Designing an antibody Fv against Arabidopsis GNAT10

The target, from the chloroplastic GCN5-related N-acetyltransferase 10 (GNAT10) of Arabidopsis thaliana: CASTESLTSLTQNNAAEIELKYLVSQHGWDVRRLNRDDEDEIRRVSLVQAEAFHIPLALFDDFFFMFFQAEVLSALLYKLKNSPPDRYACLVAEQTSETETLSSSSVVGVVDVTAQTESSVLRYFPGVEEYLYVSGLAVSKSQRRKKMASTLLKACDVLCYLWGFKLLALRAYEDDAAARNLYSNAGYSVVETDPLWTSTWIGRKRRVLMSKRFS

The starting Fv: VH: EVQLVESGGGLVQPGGSLRLSCAASGFTFSDYYIHWVRQAPGKGLEWVAYISSSGSYTYYADSVKGRFTISADTSKNTAYLQMNSLRAEDTAVYYCAREWDLPDAFDIWGQGTLVTVSS VL: DIQMTQSPSSLSASVGDRVTITCRASQSISSYLAWYQQKPGKAPKLLIYAASSLQSGVPSRFSGSRSGTDFTLTISSLQPEDFATYYCQQSYSTPYTFGQGTKVEIK

Backbone model:
Amino acid sequence: CASTESLTSLTQNNAAEIELKYLVSQHGWDVRRLNRDDEDEIRRVSLVQAEAFHIPLALFDDFFFMFFQAEVLSALLYKLKNSPPDRYACLVAEQTSETETLSSSSVVGVVDVTAQTESSVLRYFPGVEEYLYVSGLAVSKSQRRKKMASTLLKACDVLCYLWGFKLLALRAYEDDAAARNLYSNAGYSVVETDPLWTSTWIGRKRRVLMSKRFS
Amino acid sequence: EVQLVESGGGLVQPGGSLRLSCAASGFTFSDYYIHWVRQAPGKGLEWVAYISSSGSYTYYADSVKGRFTISADTSKNTAYLQMNSLRAEDTAVYYCAREWDLPDAFDIWGQGTLVTVSS
Amino acid sequence: DIQMTQSPSSLSASVGDRVTITCRASQSISSYLAWYQQKPGKAPKLLIYAASSLQSGVPSRFSGSRSGTDFTLTISSLQPEDFATYYCQQSYSTPYTFGQGTKVEIK
Repeated sequence: CASTESLTSLTQNNAAEIELKYLVSQHGWDVRRLNRDDEDEIRRVSLVQAEAFHIPLALFDDFFFMFFQAEVLSALLYKLKNSPPDRYACLVAEQTSETETLSSSSVVGVVDVTAQTESSVLRYFPGVEEYLYVSGLAVSKSQRRKKMASTLLKACDVLCYLWGFKLLALRAYEDDAAARNLYSNAGYSVVETDPLWTSTWIGRKRRVLMSKRFS
Repeated sequence: EVQLVESGGGLVQPGGSLRLSCAASGFTFSDYYIHWVRQAPGKGLEWVAYISSSGSYTYYADSVKGRFTISADTSKNTAYLQMNSLRAEDTAVYYCAREWDLPDAFDIWGQGTLVTVSS
Repeated sequence: DIQMTQSPSSLSASVGDRVTITCRASQSISSYLAWYQQKPGKAPKLLIYAASSLQSGVPSRFSGSRSGTDFTLTISSLQPEDFATYYCQQSYSTPYTFGQGTKVEIK
């Protein structure tokens, strides 16, 4: 039928991006892939990520933040340039506009999704050769970031389906109850806590591997 | 402690209008999405509409789109459902429910208010 | 719209029985499914979210599971207070939709 043929035609070039511009549109949030040709958007994404993961310092904090953001931007550019489009995506969230938006640069949340084959994960999933790894989930200072974070995670599920993967994986610090609750509510289950006493160093926090299976 | 209380139900003739209220207490109203869910007598649950925590975004079931309007007044911790052009099939108990952040489940429900549309 | 098909429509069971209710989605909804319990004249009460996670304050005899687009609510040992109607609900995409309900009655 015409809709099937039209969809097939659209997936050959940039048509898949047009058909799937928004992977998820829900609760006033639109989630799409980062536009790799939009230099201003890339910089804004790096700012969102840097602000979310920066550990403020008592002295010279503004100076160190600039270097941290530059490193975040460099890493993002590297992944965008060197990763196949079906093995890496930077997903961005923006507020839904009922009128055509003229401007801009309203990205307020991001998450990275990367195809991986690490044995530290795969050893728990016999028969699985690769998985999608969710990392870098960051939301701006919006009071509604809980709903934004959940919408970003739904978009990861959509991408997992579209790319044909059966497993999503991520890690959260054991003592980060908010992150663990976020992921548990999104359907991720604990696979392994770090072994008792074997990986604990002075000053190093334990992490929890969490996963979500499809099919 | 955490509560939603509906009010404003009653008997109304076809074509009439009614406004339901959903008063919240015990939580920060602006942090949550508020939904309306209805249940016709002896029937199952039917989702009706929601309003986002900011009040900026609304979404409606096709069966009520264009006739019902959801709104909120965050200063009063209250959501509203304005129902216009009521039909007999709108007869139901109307619940308001709070949507928990993830995985978008309704963790708190009001007691419901009955709307009867009859000649 | 995602259609949720629940079965059975009703069942009779005795206290202590293991009860299983199923819900099938018309398309993939990942784990975005909740189970509610409703007693006559009362509002629904959340039991299970994210297909398998138990809501705070809900007895551990309730459990949920997923296999593809098939979801299951299990009550491992039915208690007198469990006689009620149960609904599944998808929250994957709007409009949110409910199953038609399963009434669990005393035998």

The site spans helical residues, including S150, K154, D157, V158, Y161, S184 and N185, the basic loop R145–K147, and nearby Q26, H27, Y188 and K212. Antibody residues are marked VH or VL, and unmarked residues are the target's. Numbering is sequential along each chain.

The structures are computed rather than measured, so every effect on binding is a prediction. Each round is compared with the reference, the best design so far. Initially that is the starting Fv, which the modelling cannot place reliably on the target.

Q: Does VH D101→E + VL S30→D compromise binding?

A: No, but the prediction stays just as poor. Lengthening an acid in CDR-H3 and adding one to CDR-L1 yields no dependable pose, so there are no contacts to interpret. Neither mutation is kept.

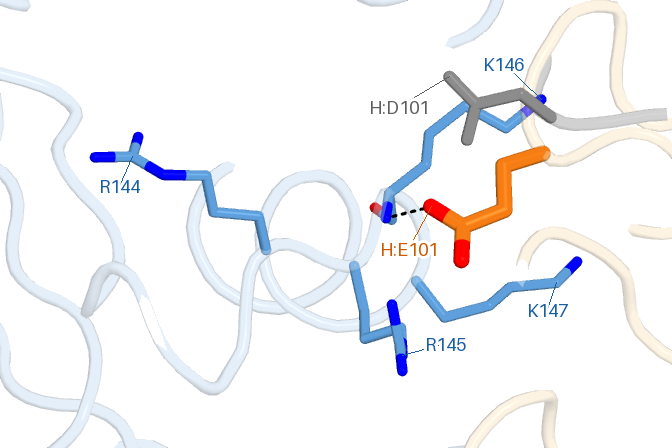
VH D101→E near target R144–K147, with the old binder laid onto the new pose, the old side chain gray, the new one orange and target residues blue. These views use one predicted model apiece and draw its polar contacts as dashes; the text follows the consensus of the predictions, so the two can differ.

Q: Which word fits binding with VH S30→D + VH D101→E: stronger or weaker?

A: Neither; it is predicted to be equally poor. With the extra acid in CDR-H1 instead, the Fv's placement remains uncertain, and the reference stands.

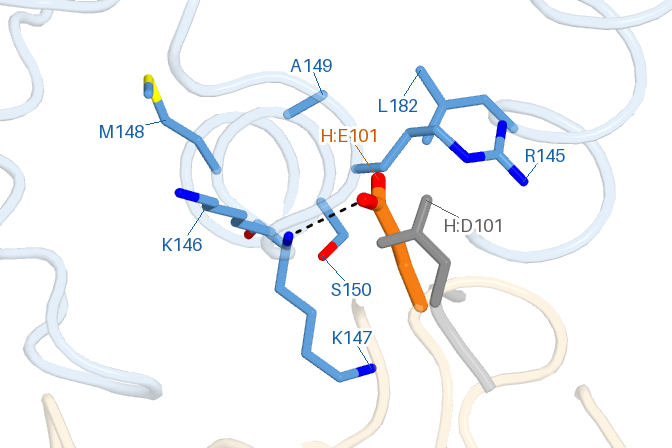
VH D101→E with target R145–S150 and L182.

Q: Is VH D101→E + VL S91→H an upgrade over the reference?

A: No, the prediction is a sideways move. Pairing the glutamate with a bulkier histidine in CDR-L3 still leaves the Fv without a settled position. The starting design remains the reference.

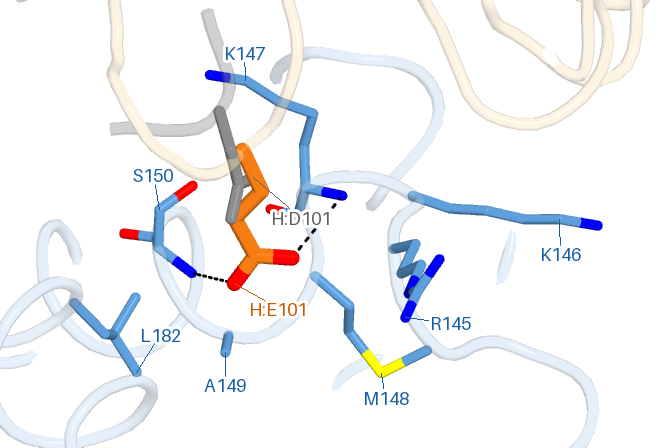
VH D101→E beside target residues including K146, K147 and S150.

Q: Does binding suffer with VH D101→E + VL Y96→W?

A: It doesn't; predicted binding strengthens, and this becomes the reference. A credible pose appears, with VH E101 resting against K146 and hydrogen-bonding through its backbone to K147, while VL W96 in CDR-L3 lies against Q26 and H27. Since the glutamate fails to help in the earlier pairings, the broad tryptophan ring plausibly matters, though neither mutation is tested alone.

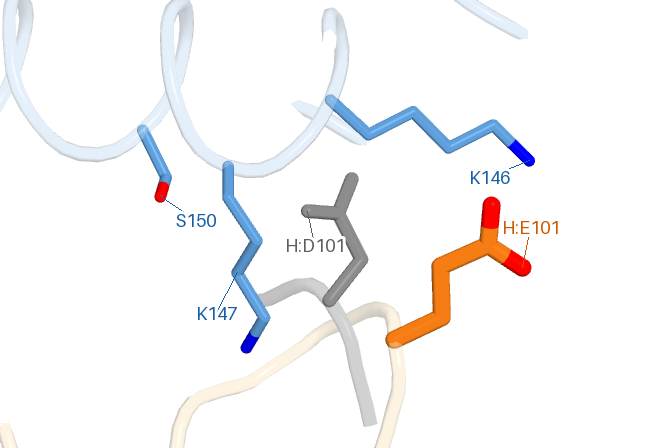
VH D101→E with target K146, K147 and S150.

Q: Is binding stronger or weaker with VH D31→R + VH D104→Q?

A: Far weaker, by prediction, and the pair is dropped. In the reference, VH D104 in CDR-H3 forms salt bridges with K147 and K154, while VH D31 in CDR-H1 only grazes Q143. The variant has no trustworthy pose. Removing those salt bridges and bringing arginine toward a basic surface could both be responsible.

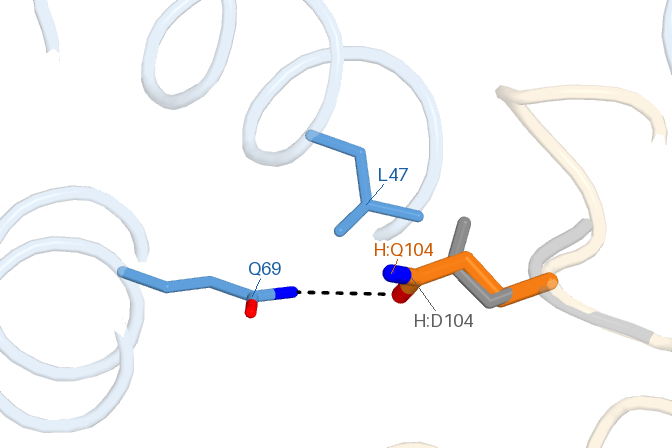
VH D104→Q with target L47 and Q69, the old binder laid onto the new pose.

Q: Does VH S52→Y + VL W96→Y improve on the reference?

A: No, it is a large predicted downgrade, with no reliable placement, and the reference stays. VH S52 in CDR-H2 has no lasting contact to lose, but a tyrosine there may crowd the interface. Shrinking VL W96 may also loosen its fit against Q26 and H27. This round cannot separate the two.

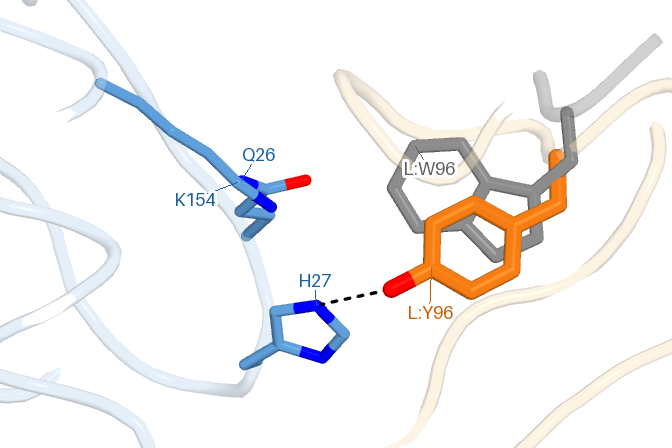
VL W96→Y with target Q26, H27 and K154.

Q: Does VH E101→D + VL S53→Y + VL Y92→W compromise binding?

A: No, it greatly strengthens predicted binding, and all three carry forward. VH D101 forms a salt bridge with K146, where glutamate offers packing and a backbone bond to K147. In CDR-L2, VL Y53 reaches S184 and hydrogen-bonds to the Y188 backbone, whereas serine makes no stable contact.

In CDR-L3, VL W92 keeps the backbone hydrogen bond to Q26, adds one to K154, and nestles against K154, D157, V158 and Y161. Its larger ring seems suited to this helix face, where valine, tyrosine and the lysine's carbon chain offer nonpolar surface. Elsewhere, VL S28 and VL S30 gain contact with Y161, and VH E99 with K147. The credit belongs to the combination.

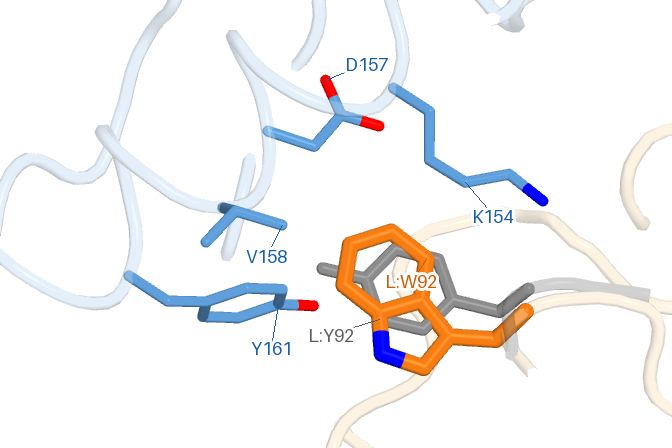
VL Y92→W with target K154, D157, V158 and Y161.

Q: Which describes binding with VH Y33→S + VL S30→Y: stronger or weaker?

A: Much weaker in the model, which no longer finds a convincing pose, so neither is kept. In the reference, VH Y33 of CDR-H1 leans on H27 and K147 and hydrogen-bonds to the H27 backbone. VL S30 sits against D157 and Y161, hydrogen-bonding to both and to K212. The variant may remove a useful ring in one place and force one into a tight polar spot in another.

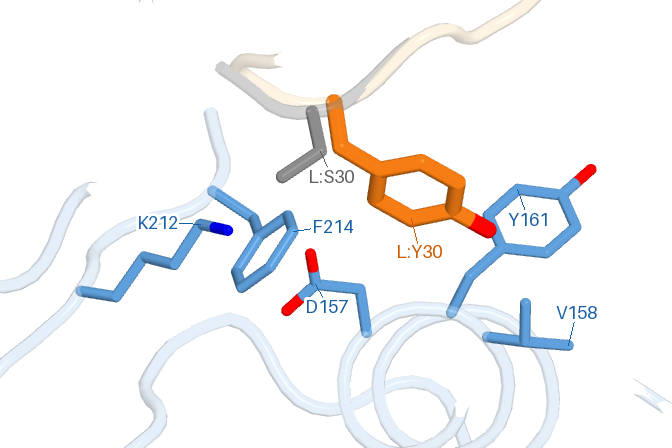
VL S30→Y with target D157, V158, Y161, K212 and F214.

Q: Is VH Y59→S + VL Y53→S + VL W96→Y an upgrade?

A: No, it is a slight predicted downgrade and is set aside. VH position 59, in CDR-H2, makes no consistent contact either way. VL S53 merely brushes S184 and loses the bond to Y188, while VL Y96 trades packing on Q26 and H27 for hydrogen bonds. CDR-H3 contacts also shift: VH E99 loses H27, and VH D101 exchanges its K146 salt bridge for hydrogen bonds with K147. The gains may partly offset the losses.

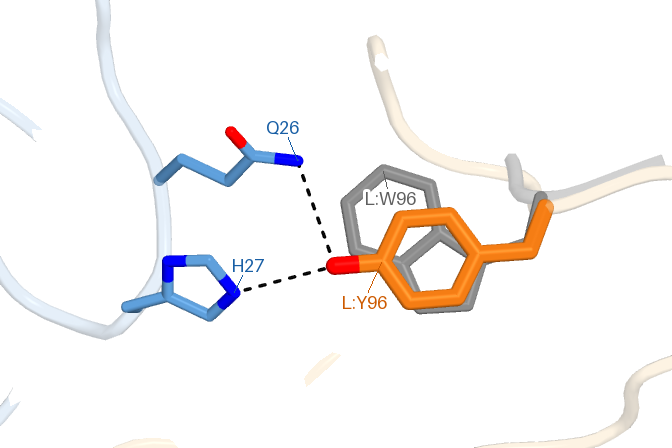
VL W96→Y with target Q26 and H27.

Q: Does binding suffer with VH D104→E + VL A34→N + VL W96→Y?

A: It doesn't; it is predicted to be slightly stronger, making this the reference. VH E104 keeps the salt bridges to K147 and K154 and adds hydrogen bonds to H27 and S150, plausibly through its longer reach. VL position 34, in CDR-L1, has no regular target contact before or after. VL Y96 keeps the packing on H27 but not Q26, so tryptophan is dispensable in this setting. Nearby, VH Y33 lets go of H27, and VH D101 gains hydrogen bonds with K147. No single mutation's effect is isolated.

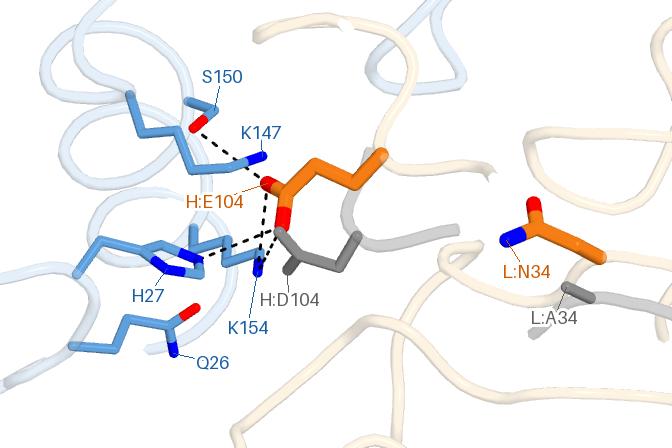
VH D104→E + VL A34→N with target Q26, H27, K147, S150 and K154.

Q: Is binding stronger or weaker with VH D31→E + VH Y59→D + VL Y53→S?

A: Slightly weaker, as computed, so the reference holds. VH E31 turns simple packing on R145 into a salt bridge, and VH position 59 remains disengaged. VL S53 again gives up the Y188 bond and most contact with S184, a loss that may outweigh the new charge pair.

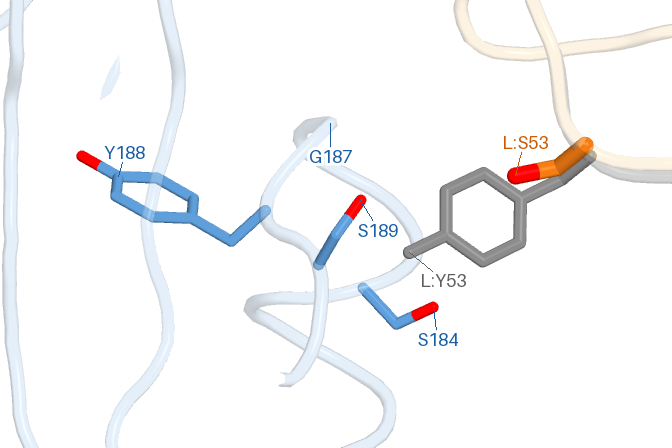
VL Y53→S with target S184, G187, Y188 and S189.

Q: Is VH Y59→D + VL S31→D + VL Y53→S an upgrade over the reference?

A: No, it is a predicted downgrade and is discarded. VL S31 in CDR-L1 hydrogen-bonds to K212 and the A186 backbone, whereas aspartate only skims G187 and K212. Although its charge complements lysine, aspartate lacks serine's hydrogen-bond donor, which the backbone contact probably needs. VL S53 also loses S184 and Y188, and VH D59 finds no partner. Gains elsewhere, including a VH D31 salt bridge to R145, do not compensate.

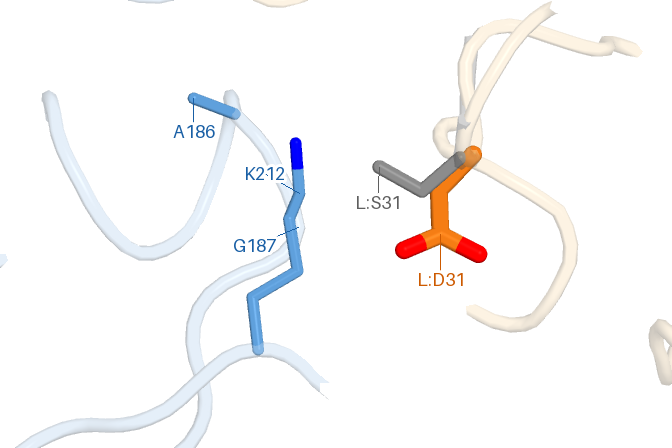
VL S31→D with target A186, G187 and K212.

Q: Does VH D31→E + VH Y33→D + VL S28→N compromise binding?

A: No, predicted binding is about the same, and the reference is retained. VH D33 replaces the ring's packing on K146 and K147, and its bond to the K146 backbone, with a salt bridge to K147. VH E31 leaves R145 and scarcely reaches K146, while VL N28 in CDR-L1 meets Y161 as serine does. CDR-H2 gains contacts with Q143 and R144 as VH D101 loses its hold on K147. The exchanges appear to balance.

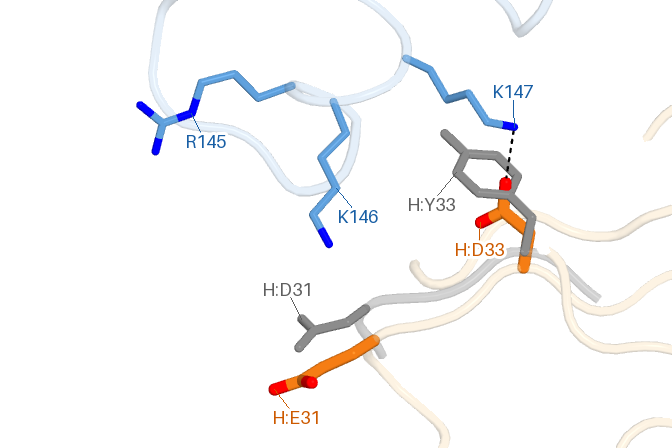
VH Y33→D + VH D31→E with target R145, K146 and K147.

Q: Which word fits binding with VH Y59→D + VL Y32→F + VL Y53→S: stronger or weaker?

A: Weaker, the model predicts, and none is kept. VL F32 in CDR-L1 lies against K154 just as tyrosine does, so its contacts reveal no cost for the missing hydroxyl. VH D59 gains only a glancing contact with A2. Likelier causes are VL S53 losing S184 and Y188, and the loss of Y161 contacts from VL S28 and VL S30, despite new contacts elsewhere.

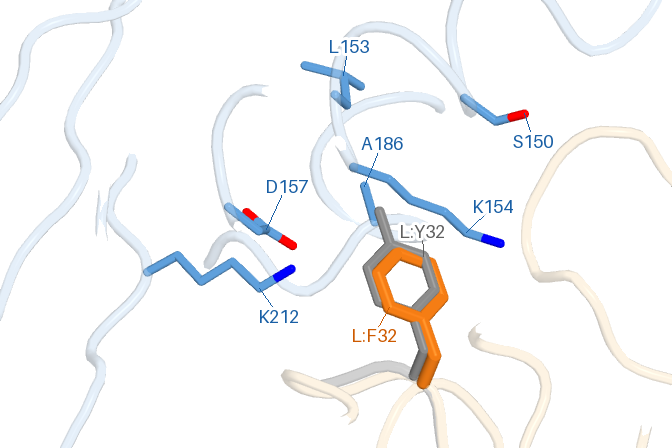
VL Y32→F with target residues including L153, K154 and D157.

The best design overall comes from round ten and is predicted to bind far better than the start. Its net mutations are VH D104→E + VL A34→N + VL S53→Y + VL Y92→W.

Its sequence: VH: EVQLVESGGGLVQPGGSLRLSCAASGFTFSDYYIHWVRQAPGKGLEWVAYISSSGSYTYYADSVKGRFTISADTSKNTAYLQMNSLRAEDTAVYYCAREWDLPEAFDIWGQGTLVTVSS VL: DIQMTQSPSSLSASVGDRVTITCRASQSISSYLNWYQQKPGKAPKLLIYAASYLQSGVPSRFSGSRSGTDFTLTISSLQPEDFATYYCQQSWSTPYTFGQGTKVEIK

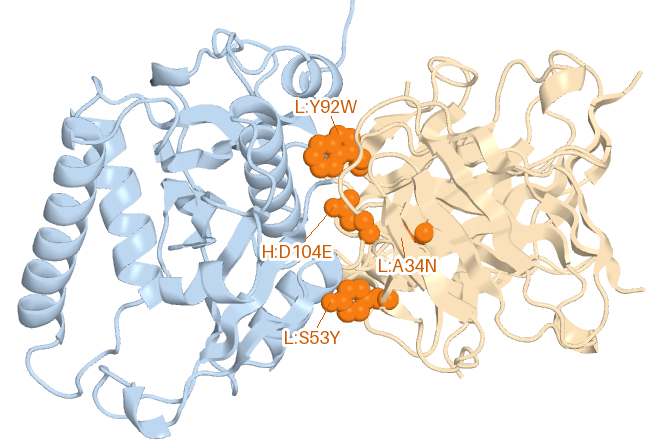
The final complex, with the target pale blue, the Fv pale orange and side chains that differ from the start as orange spheres.

Q: What does this target want from a binder?

A: The predictions favor an acidic CDR-H3 facing the basic patch, with VH E99 and VH E104 pairing with K147, VH E104 also with K154, and VH D101 lying along R145 and K147. Around these they favor aromatics: tryptophan at VL 92 on the K154–V158 helix face, tyrosine at VL 53 reaching S184 and Y188, and tyrosine or tryptophan at VL 96 beside H27. Small hydrogen-bonding serines suit VL 30 and VL 31 near K212, while VH 33 appears to accept either a ring or an acid against K147.

The predictions argue against stripping acids from the heavy-chain loops, adding bulk at VL 30, putting aspartate at VL 31, or shortening VL 53 to serine. Each lesson is inferred from combined mutations; the return to serine at VL 53, for example, always comes with a change at VH 59.